# Side-chain substitutions in a minibinder against an HTH hxlR-type protein

The starting design was a 94-residue, four-helix minibinder modelled against an HTH hxlR-type domain-containing protein. All structures and binding outcomes here are computed predictions, with no experimental measurements behind them.

Target sequence: MAALDLFGRRWSLRVVWELHEGALGFRALRRCCGDMSSSVLRQRLVELNEARLVHQTPEGHYALTTLGRQAHTALRPLVDWSATWANELAEHSSEHPSEHSSDHGAAAADAPDIP

Starting binder: SSSSSKRLERLLNIALDILSIIGSQIKKKKKKGEVTPEDIRILANLFGVFLSLYASRPKPSEEYLEEGESIAKKALNEKEMELFKRYVERFFSQ

Predicted complex (target, then binder):
């Protein structure tokens, strides 16, 4: 099972991220993750358990395994770097900064202006 | 079916997960009164990357757009959201 397949599933990376500070019950974990449905969270936890990244404690909480903590450690530079990458793309889009105003002020609900 | 469509879907999912992590970090900083314009700019630039990936879809799904907007709305107050929108506009301007 390739790591990109696992972390390319919505919420997989976020679940590993939330568990790195300690074990959480199902409801607490769902609350930390926001809008995720219970069925999606259950499926992600099964997948992460099968990948040996997450396990259930005797209390029924979810926790990272040793391998899961290593996965979080490996993912942290990616999360940190993503800000650098996004800033670089913003600078590249305007590598000759222009004083021209852009009036695309559309919220995402107003259909984005994408090149 | 197409492997490029599956790859794009995975990239969108990763982008949303990272966006939600950064949004959560802003929420934690807000509890300490430590949110800065730089934090807002970072979230906005990541949202810009997400929108670029979203627009690359042959059939854009409004669900992805709603998820991305929800992350920003949950992380930011109204004043911060106005700054966020200006940074998103800047991301796409020449």
């Amino acid at each position: 099972m390739a790591a990109l397949d696992l972390f390319g599933r919505r919420w997989s990376l976020r679940v590993v991220w939330e568990l790195h500070e300690g074990a959480l019950g199902f409801r607490a974990l769902r609350r930390c993750c926001g809008d995720m449905s219970s069925s999606v969270l259950r499926q992600r936890l099964v997948e992460l358990n099968e990948a040996r990244l997450v396990h259930q404690t005797p209390e029924g909480h979810y926790a990272l395994t040793t391998l899961g903590r290593q996965a979080h450690t490996a993912l942290r530079p990616l999360v940190d770097w993503s800000a650098t990458w996004a800033n670089e793309l913003a600078e590249h889009s305007s590598e000759h900064p222009s004083e021209h105003s852009s009036d695309h002020g559309a919220a995402a609900a107003d259909a984005p202006d994408i090149p | 079916s197409s492997s490029s469509s599956k790859r794009l879907e995975r990239l969108l999912n990763i982008a949303l997960d990272i966006l939600s992590i950064i949004g959560s970090q802003i929420k934690k900083k807000k509890k300490k009164g430590e949110v800065t314009p730089e934090d807002i700019r970072i979230l906005a630039n990541l949202f810009g990357v997400f929108l670029s990936l979203y627009a690359s879809r042959p059939k854009p799904s409004e669900e992805y757009l709603e998820e991305g907007e929800s992350i920003a709305k949950k992380a930011l107050n109204e004043k911060e959201m106005e700054l966020f929108k200006r940074y998103v506009e800047r991301f796409f301007s020449q």

Binder helix 1 lay along the target's N-terminal region, from Asp5 to Glu21, and also touched target Val79 and Ser82. Helix 2 rested against the target helix spanning Ser82 to Asn87. Helix 3 formed salt bridges to target Arg10 and Asp35, while helix 4 reached target Leu89 and Ala90.

Each design was made from, and compared with, the current lead, initially the starting design. All substitutions were in the binder.

## I21V

I21V decreased predicted affinity and was not kept. Binder Ile21, in helix 1, had packed against target Leu13, Trp17 and Val79. Valine is one carbon shorter and may have underfilled this hydrophobic patch, although the variant yielded no reliable pose to check.

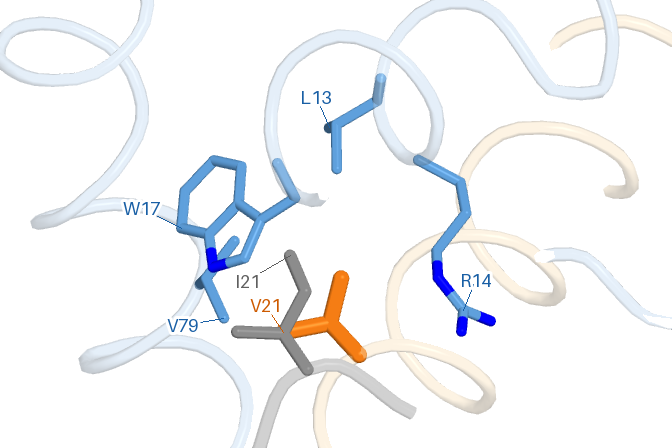
I21V beside target Leu13, Arg14, Trp17 and Val79, with the old side chain gray, the new one orange and target residues blue. Dashes in these pictures mark polar contacts in a single prediction; the text counts only contacts that most of the models share.

## R10Q

R10Q gave a better predicted binder, which became the current lead. In helix 1, glutamine replaced arginine's salt bridge to target Asp5 with a hydrogen bond and still packed on target Gly8. Binder Lys6 took up a salt bridge to Asp5, while binder Lys28 lost its own to target Glu21. A neutral side chain may be better suited to a site so near the target's Arg9 and Arg10.

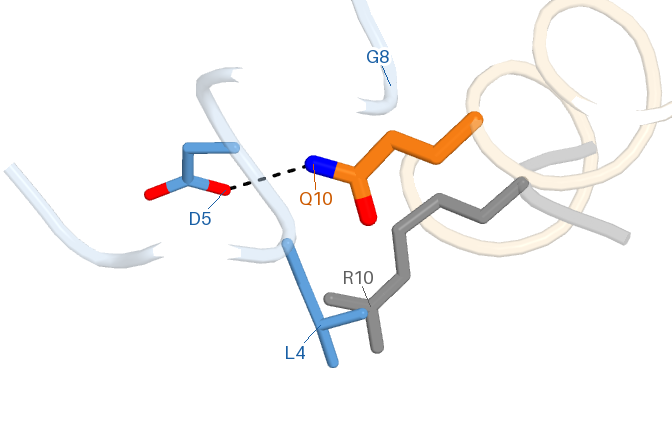
R10Q with target Leu4, Asp5 and Gly8.

## R41A+Q94M

R41A+Q94M left predicted affinity essentially unchanged and was not adopted. Binder position 41, in helix 2, only grazed target Asn87 as either residue. The terminal Met94 touched target Ser93, where glutamine had no stable partner, and binder Glu69 and Lys85 reached target Pro115. These peripheral contacts brought no evident benefit.

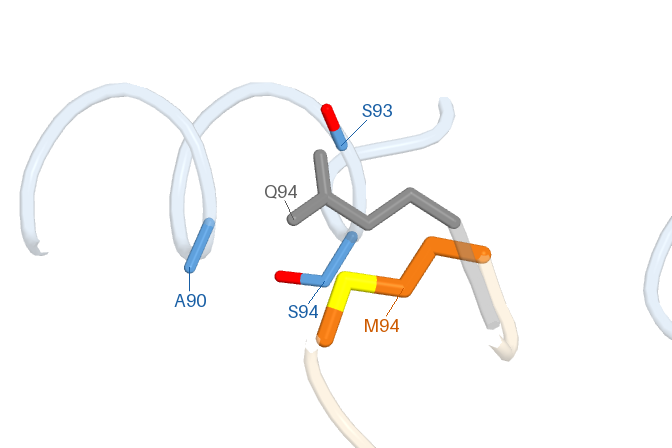
Q94M near target Ala90, Ser93 and Ser94, with the old binder superposed on the new pose.

## D17I+K85F

D17I+K85F caused a large predicted loss and was discarded. Binder Asp17, in helix 1, had formed a salt bridge with target Arg10 and hydrogen bonds to the backbone of target Trp11, Leu13 and Arg14. Binder Lys85, in helix 4, had no persistent contact. No dependable pose emerged. Because isoleucine cannot replace the carboxylate's polar interactions, D17I was the likelier cause, but it was not tested alone.

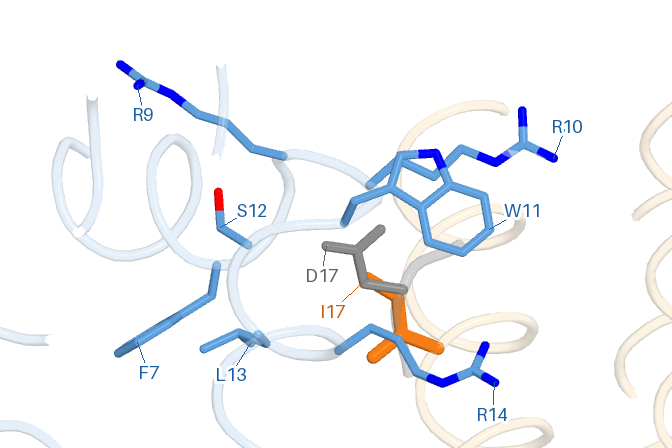
D17I with target Phe7 and Arg9 through Arg14.

## Q10R+R41E

Q10R+R41E was disfavored by the calculation, so Gln10 stayed. Binder Arg10 recovered its salt bridge to target Asp5 as binder Lys6 lost its own, and Glu41 gave up the marginal contact with target Asn87. The result agreed with the earlier preference for glutamine, though the glutamate may also have contributed.

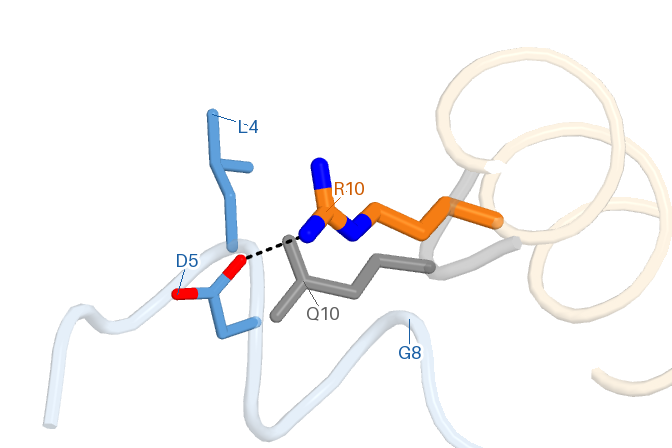
Q10R with target Leu4, Asp5 and Gly8.

## I42T

I42T increased predicted affinity and was carried forward. Binder position 42, in helix 2, packed on target Ala83 both before and after. Binder Asn45 gained contact with target Ala90, and the salt bridge from binder Lys28 to target Glu21 returned, while that from Lys6 to Asp5 lapsed. Threonine keeps a branched shape but is smaller and polar, which may suit a site bordering target Asn87.

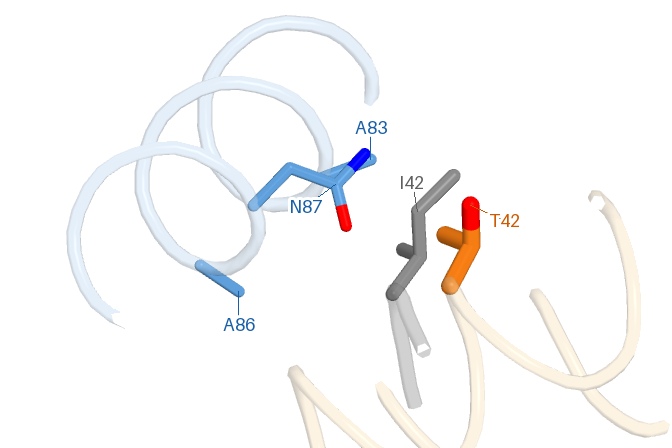
I42T with target Ala83, Ala86 and Asn87.

## L46I+F91L

L46I+F91L produced a poorer predicted binder and was dropped. Binder position 46, in helix 2, still touched target Ser82, Ala83 and Ala86, and position 91, in helix 4, still touched Ala90. However, binder Ile18 lost target Val79 and binder Asn45 lost Ala90. The altered shapes may have loosened nearby packing, but their effects could not be separated.

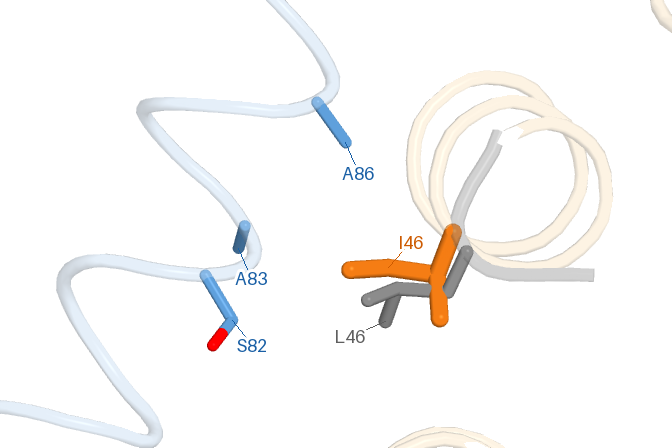
L46I with target Ser82, Ala83 and Ala86.

## R7M+L65K

With R7M+L65K, predicted affinity held steady and the current lead stood. Neither binder position, in helices 1 and 3 respectively, engaged the target consistently before or after. Binder Lys6 regained target Asp5 and binder Gln10 touched target Leu4, to no apparent effect.

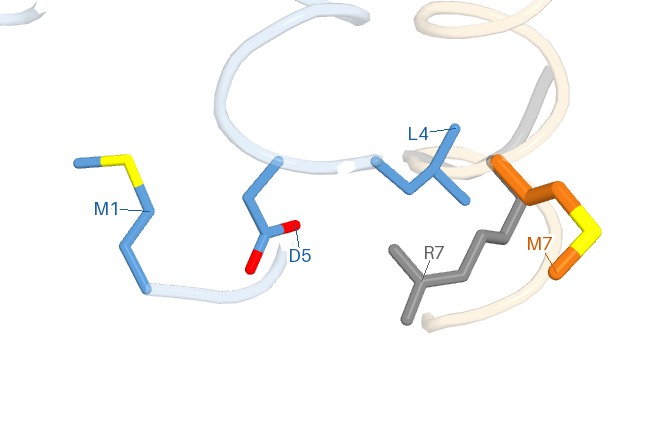
R7M near target Met1, Leu4 and Asp5.

## N13M+E69K

N13M+E69K was neutral in the calculation and was not retained. Binder Asn13, in helix 1, had hydrogen-bonded to the target Gly8 backbone and packed on target Arg9 and Arg10; methionine kept only the Arg10 contact. In helix 3, Lys69 lost glutamate's faint contact with target Ile114. The pose shifted, and new interactions, including binder Asp17 with the target Ser12 backbone, may have offset the losses.

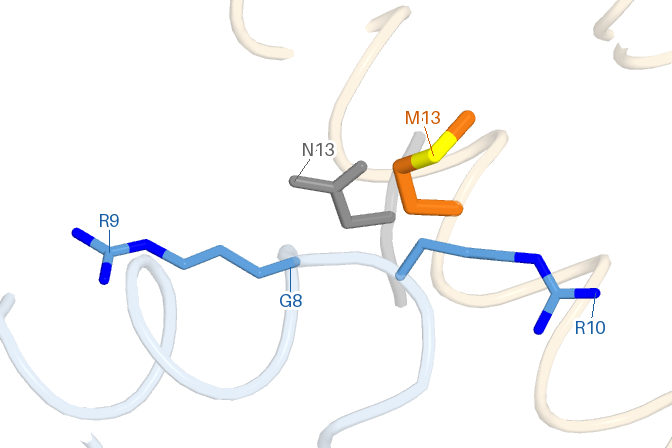
N13M with target Gly8, Arg9 and Arg10.

## I21M

I21M was predicted to weaken binding, and isoleucine remained. Binder Met21 kept target Leu13 and Trp17 and reached Arg14, but lost Val79. A flexible, unbranched chain apparently fitted this patch less well, suggesting that shape mattered as well as hydrophobicity.

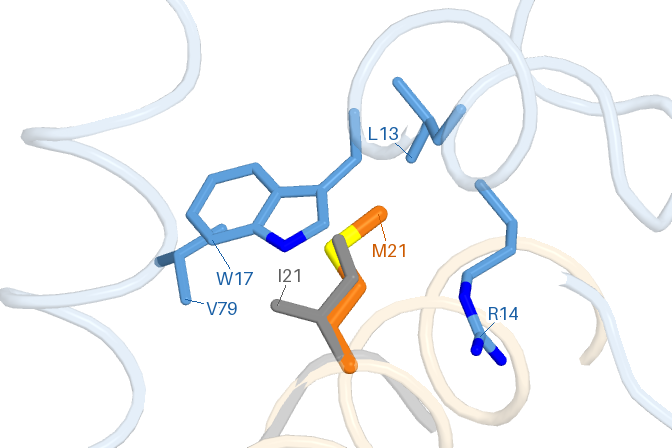
I21M with target Leu13, Arg14, Trp17 and Val79.

## S20D+I22H

S20D+I22H yielded a predicted gain and became the current lead. In helix 1, Ser20 had hydrogen-bonded to target Arg14, whereas Asp20 formed salt bridges with both target Arg10 and Arg14. His22 hydrogen-bonded to the backbone of target Val79, a residue that isoleucine had only brushed. The pose shifted, and binder Asp17 added a hydrogen bond to the target Ser12 backbone. Added negative charge plausibly complemented the arginine-rich surface, but neither substitution could be credited alone.

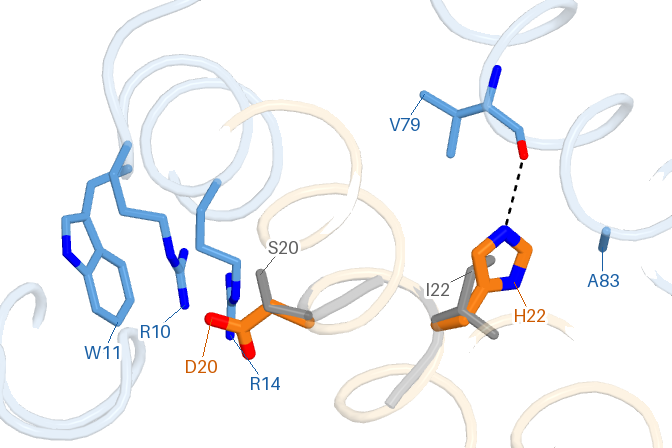
S20D+I22H with target Arg10, Trp11, Arg14, Val79 and Ala83.

## F47Y

Predicted affinity decreased with F47Y, which was not kept. Binder position 47, in helix 2, had no lasting target contact as either residue. Binder Asp17 lost its hydrogen bond to target Ser12, while packing contacts appeared elsewhere. The contacts did not clearly explain the outcome.

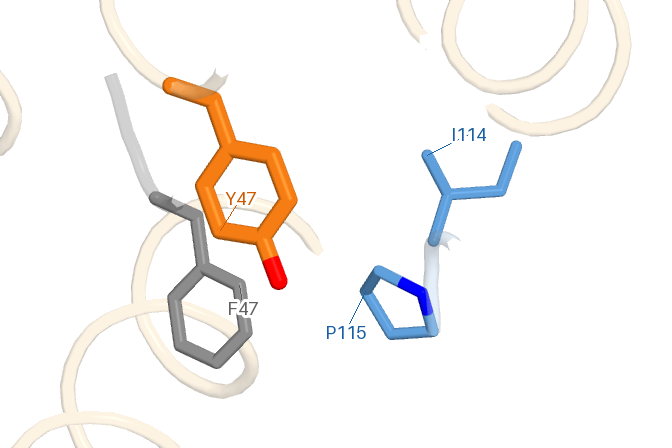
F47Y near target Ile114 and Pro115.

## R41T

R41T made no appreciable difference to predicted binding, leaving the current lead in place. Binder Arg41 had skimmed target Asn87 and Glu91, and threonine skimmed only Asn87. As with the earlier alanine variant, this edge position seemed to contribute little.

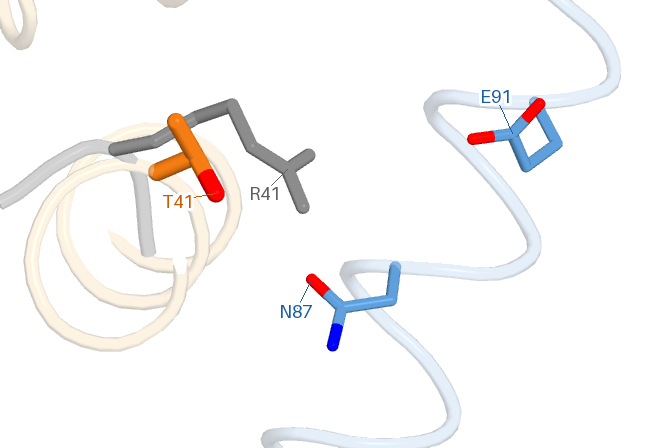
R41T with target Asn87 and Glu91.

## L46W

L46W resulted in a predicted loss and was set aside. Binder Trp46 kept target Ser82 but exchanged Ala83 and Ala86 for Trp85. The pose moved, separating binder Ile18 from target Val79, Ile21 from Leu13, and Asp17 from the Ser12 backbone. The broad indole ring probably could not sit against these small target side chains without displacing helix 1.

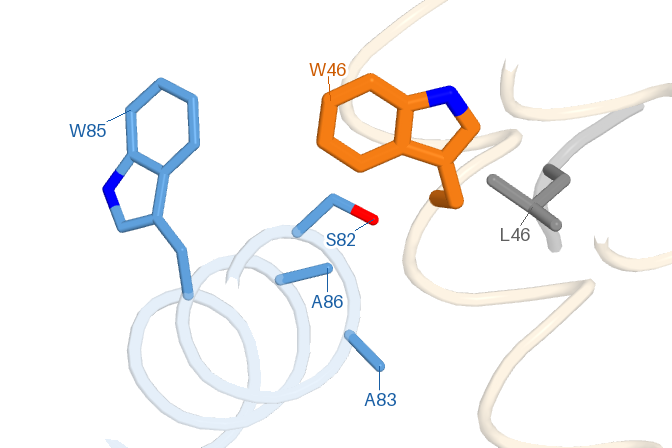
L46W with target Ser82, Ala83, Trp85 and Ala86.

## V49L

The calculation disfavored V49L, and valine was retained. Binder Val49, in helix 2, had packed on target Ala86, whereas leucine met target Trp85 in a shifted pose. The longer side chain may have prevented a close approach to the alanine.

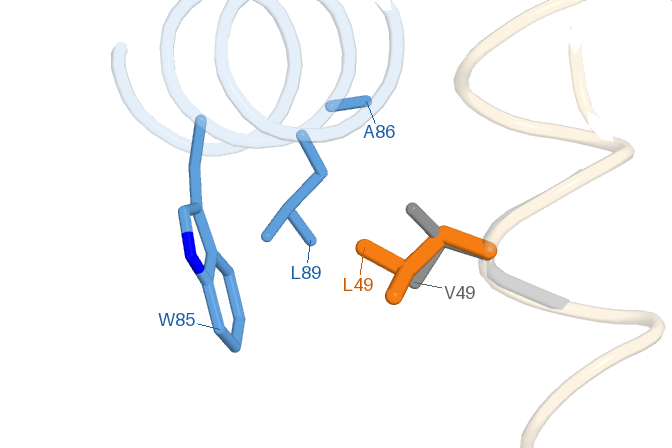
V49L near target Trp85, Ala86 and Leu89, with the old binder superposed on the new pose.

## I21G

I21G sharply decreased predicted affinity and was rejected. Binder Ile21 had packed on target Leu13, Arg14, Trp17 and Val79; glycine retained only a trace of the Arg14 contact. Binder Ile18 also lost target Ser82, and His22 lost its hydrogen bond to target Val79. Removing the side chain likely left a cavity, and glycine may also have destabilized the helix.

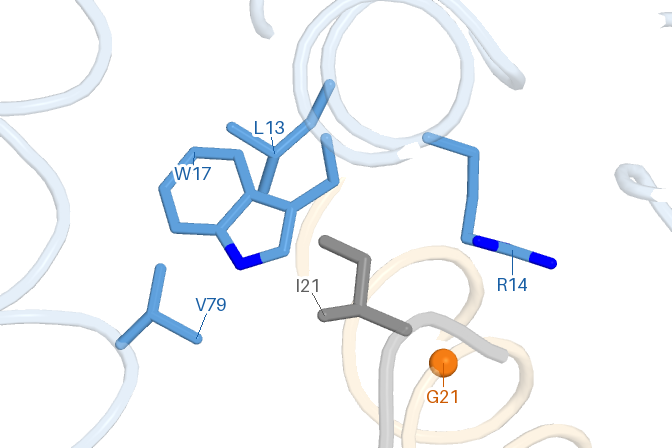
I21G with target Leu13, Arg14, Trp17 and Val79.

## L46Y+S52M

L46Y+S52M had about the same predicted affinity as the current lead and did not replace it. Binder Tyr46 kept target Ser82 and Ala86 but lost Ala83, while position 52, also in helix 2, remained without a stable partner. In the shifted pose, binder His22 hydrogen-bonded to Ser82 as binder Ile18 moved off it. Unlike tryptophan, tyrosine preserved the Ala86 contact, which may explain the tolerance, although Met52 could have contributed.

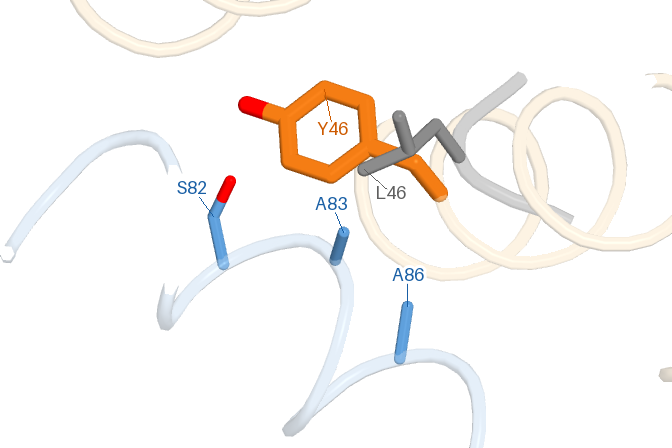
L46Y with target Ser82, Ala83 and Ala86.

## The final design

The best design carried R10Q+S20D+I22H+I42T. It was a far better predicted binder than the start, with a confidently modelled interface in which binder Thr42 also hydrogen-bonded to target Asn87.

Final binder: SSSSSKRLEQLLNIALDILDIHGSQIKKKKKKGEVTPEDIRTLANLFGVFLSLYASRPKPSEEYLEEGESIAKKALNEKEMELFKRYVERFFSQ

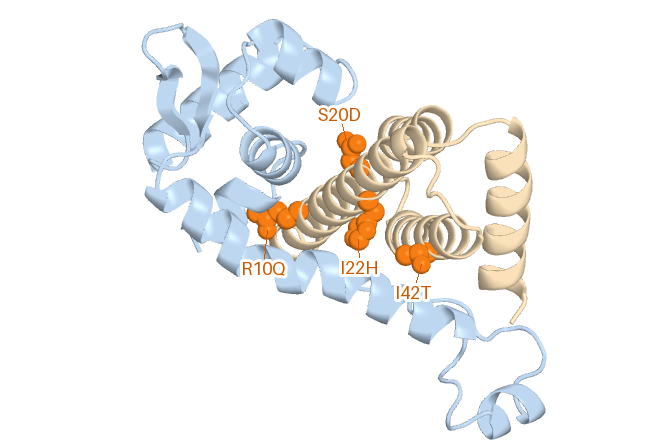
The final complex, with the target pale blue, the binder pale orange and the side chains that differ from the start as orange spheres.

## What the predictions favored against this target

The predictions favored acidic side chains facing target Arg10 and Arg14, with an adjacent hydrophobic anchor. Binder Asp17 engaged Arg10 and the target backbone from Trp11 to Arg14, supported by binder Asp20 and Glu67. Binder Ile21 covered target Leu13, Trp17 and Val79, and neither valine, methionine nor glycine matched it.

Around this core, polar residues were favored: glutamine over arginine at binder position 10, threonine over isoleucine at 42, and His22 in combination with Asp20. Against target Ser82, Ala83 and Ala86, compact Leu46 and Val49 were not improved upon, although Tyr46 was tolerated alongside Met52.

The changes to avoid were shrinking or reshaping binder Ile21, placing tryptophan at 46, leucine at 49 or tyrosine at 47, and probably removing the carboxylate at 17. Substitutions at the fringe, including binder positions 7, 41, 65 and 94, offered no predicted gain.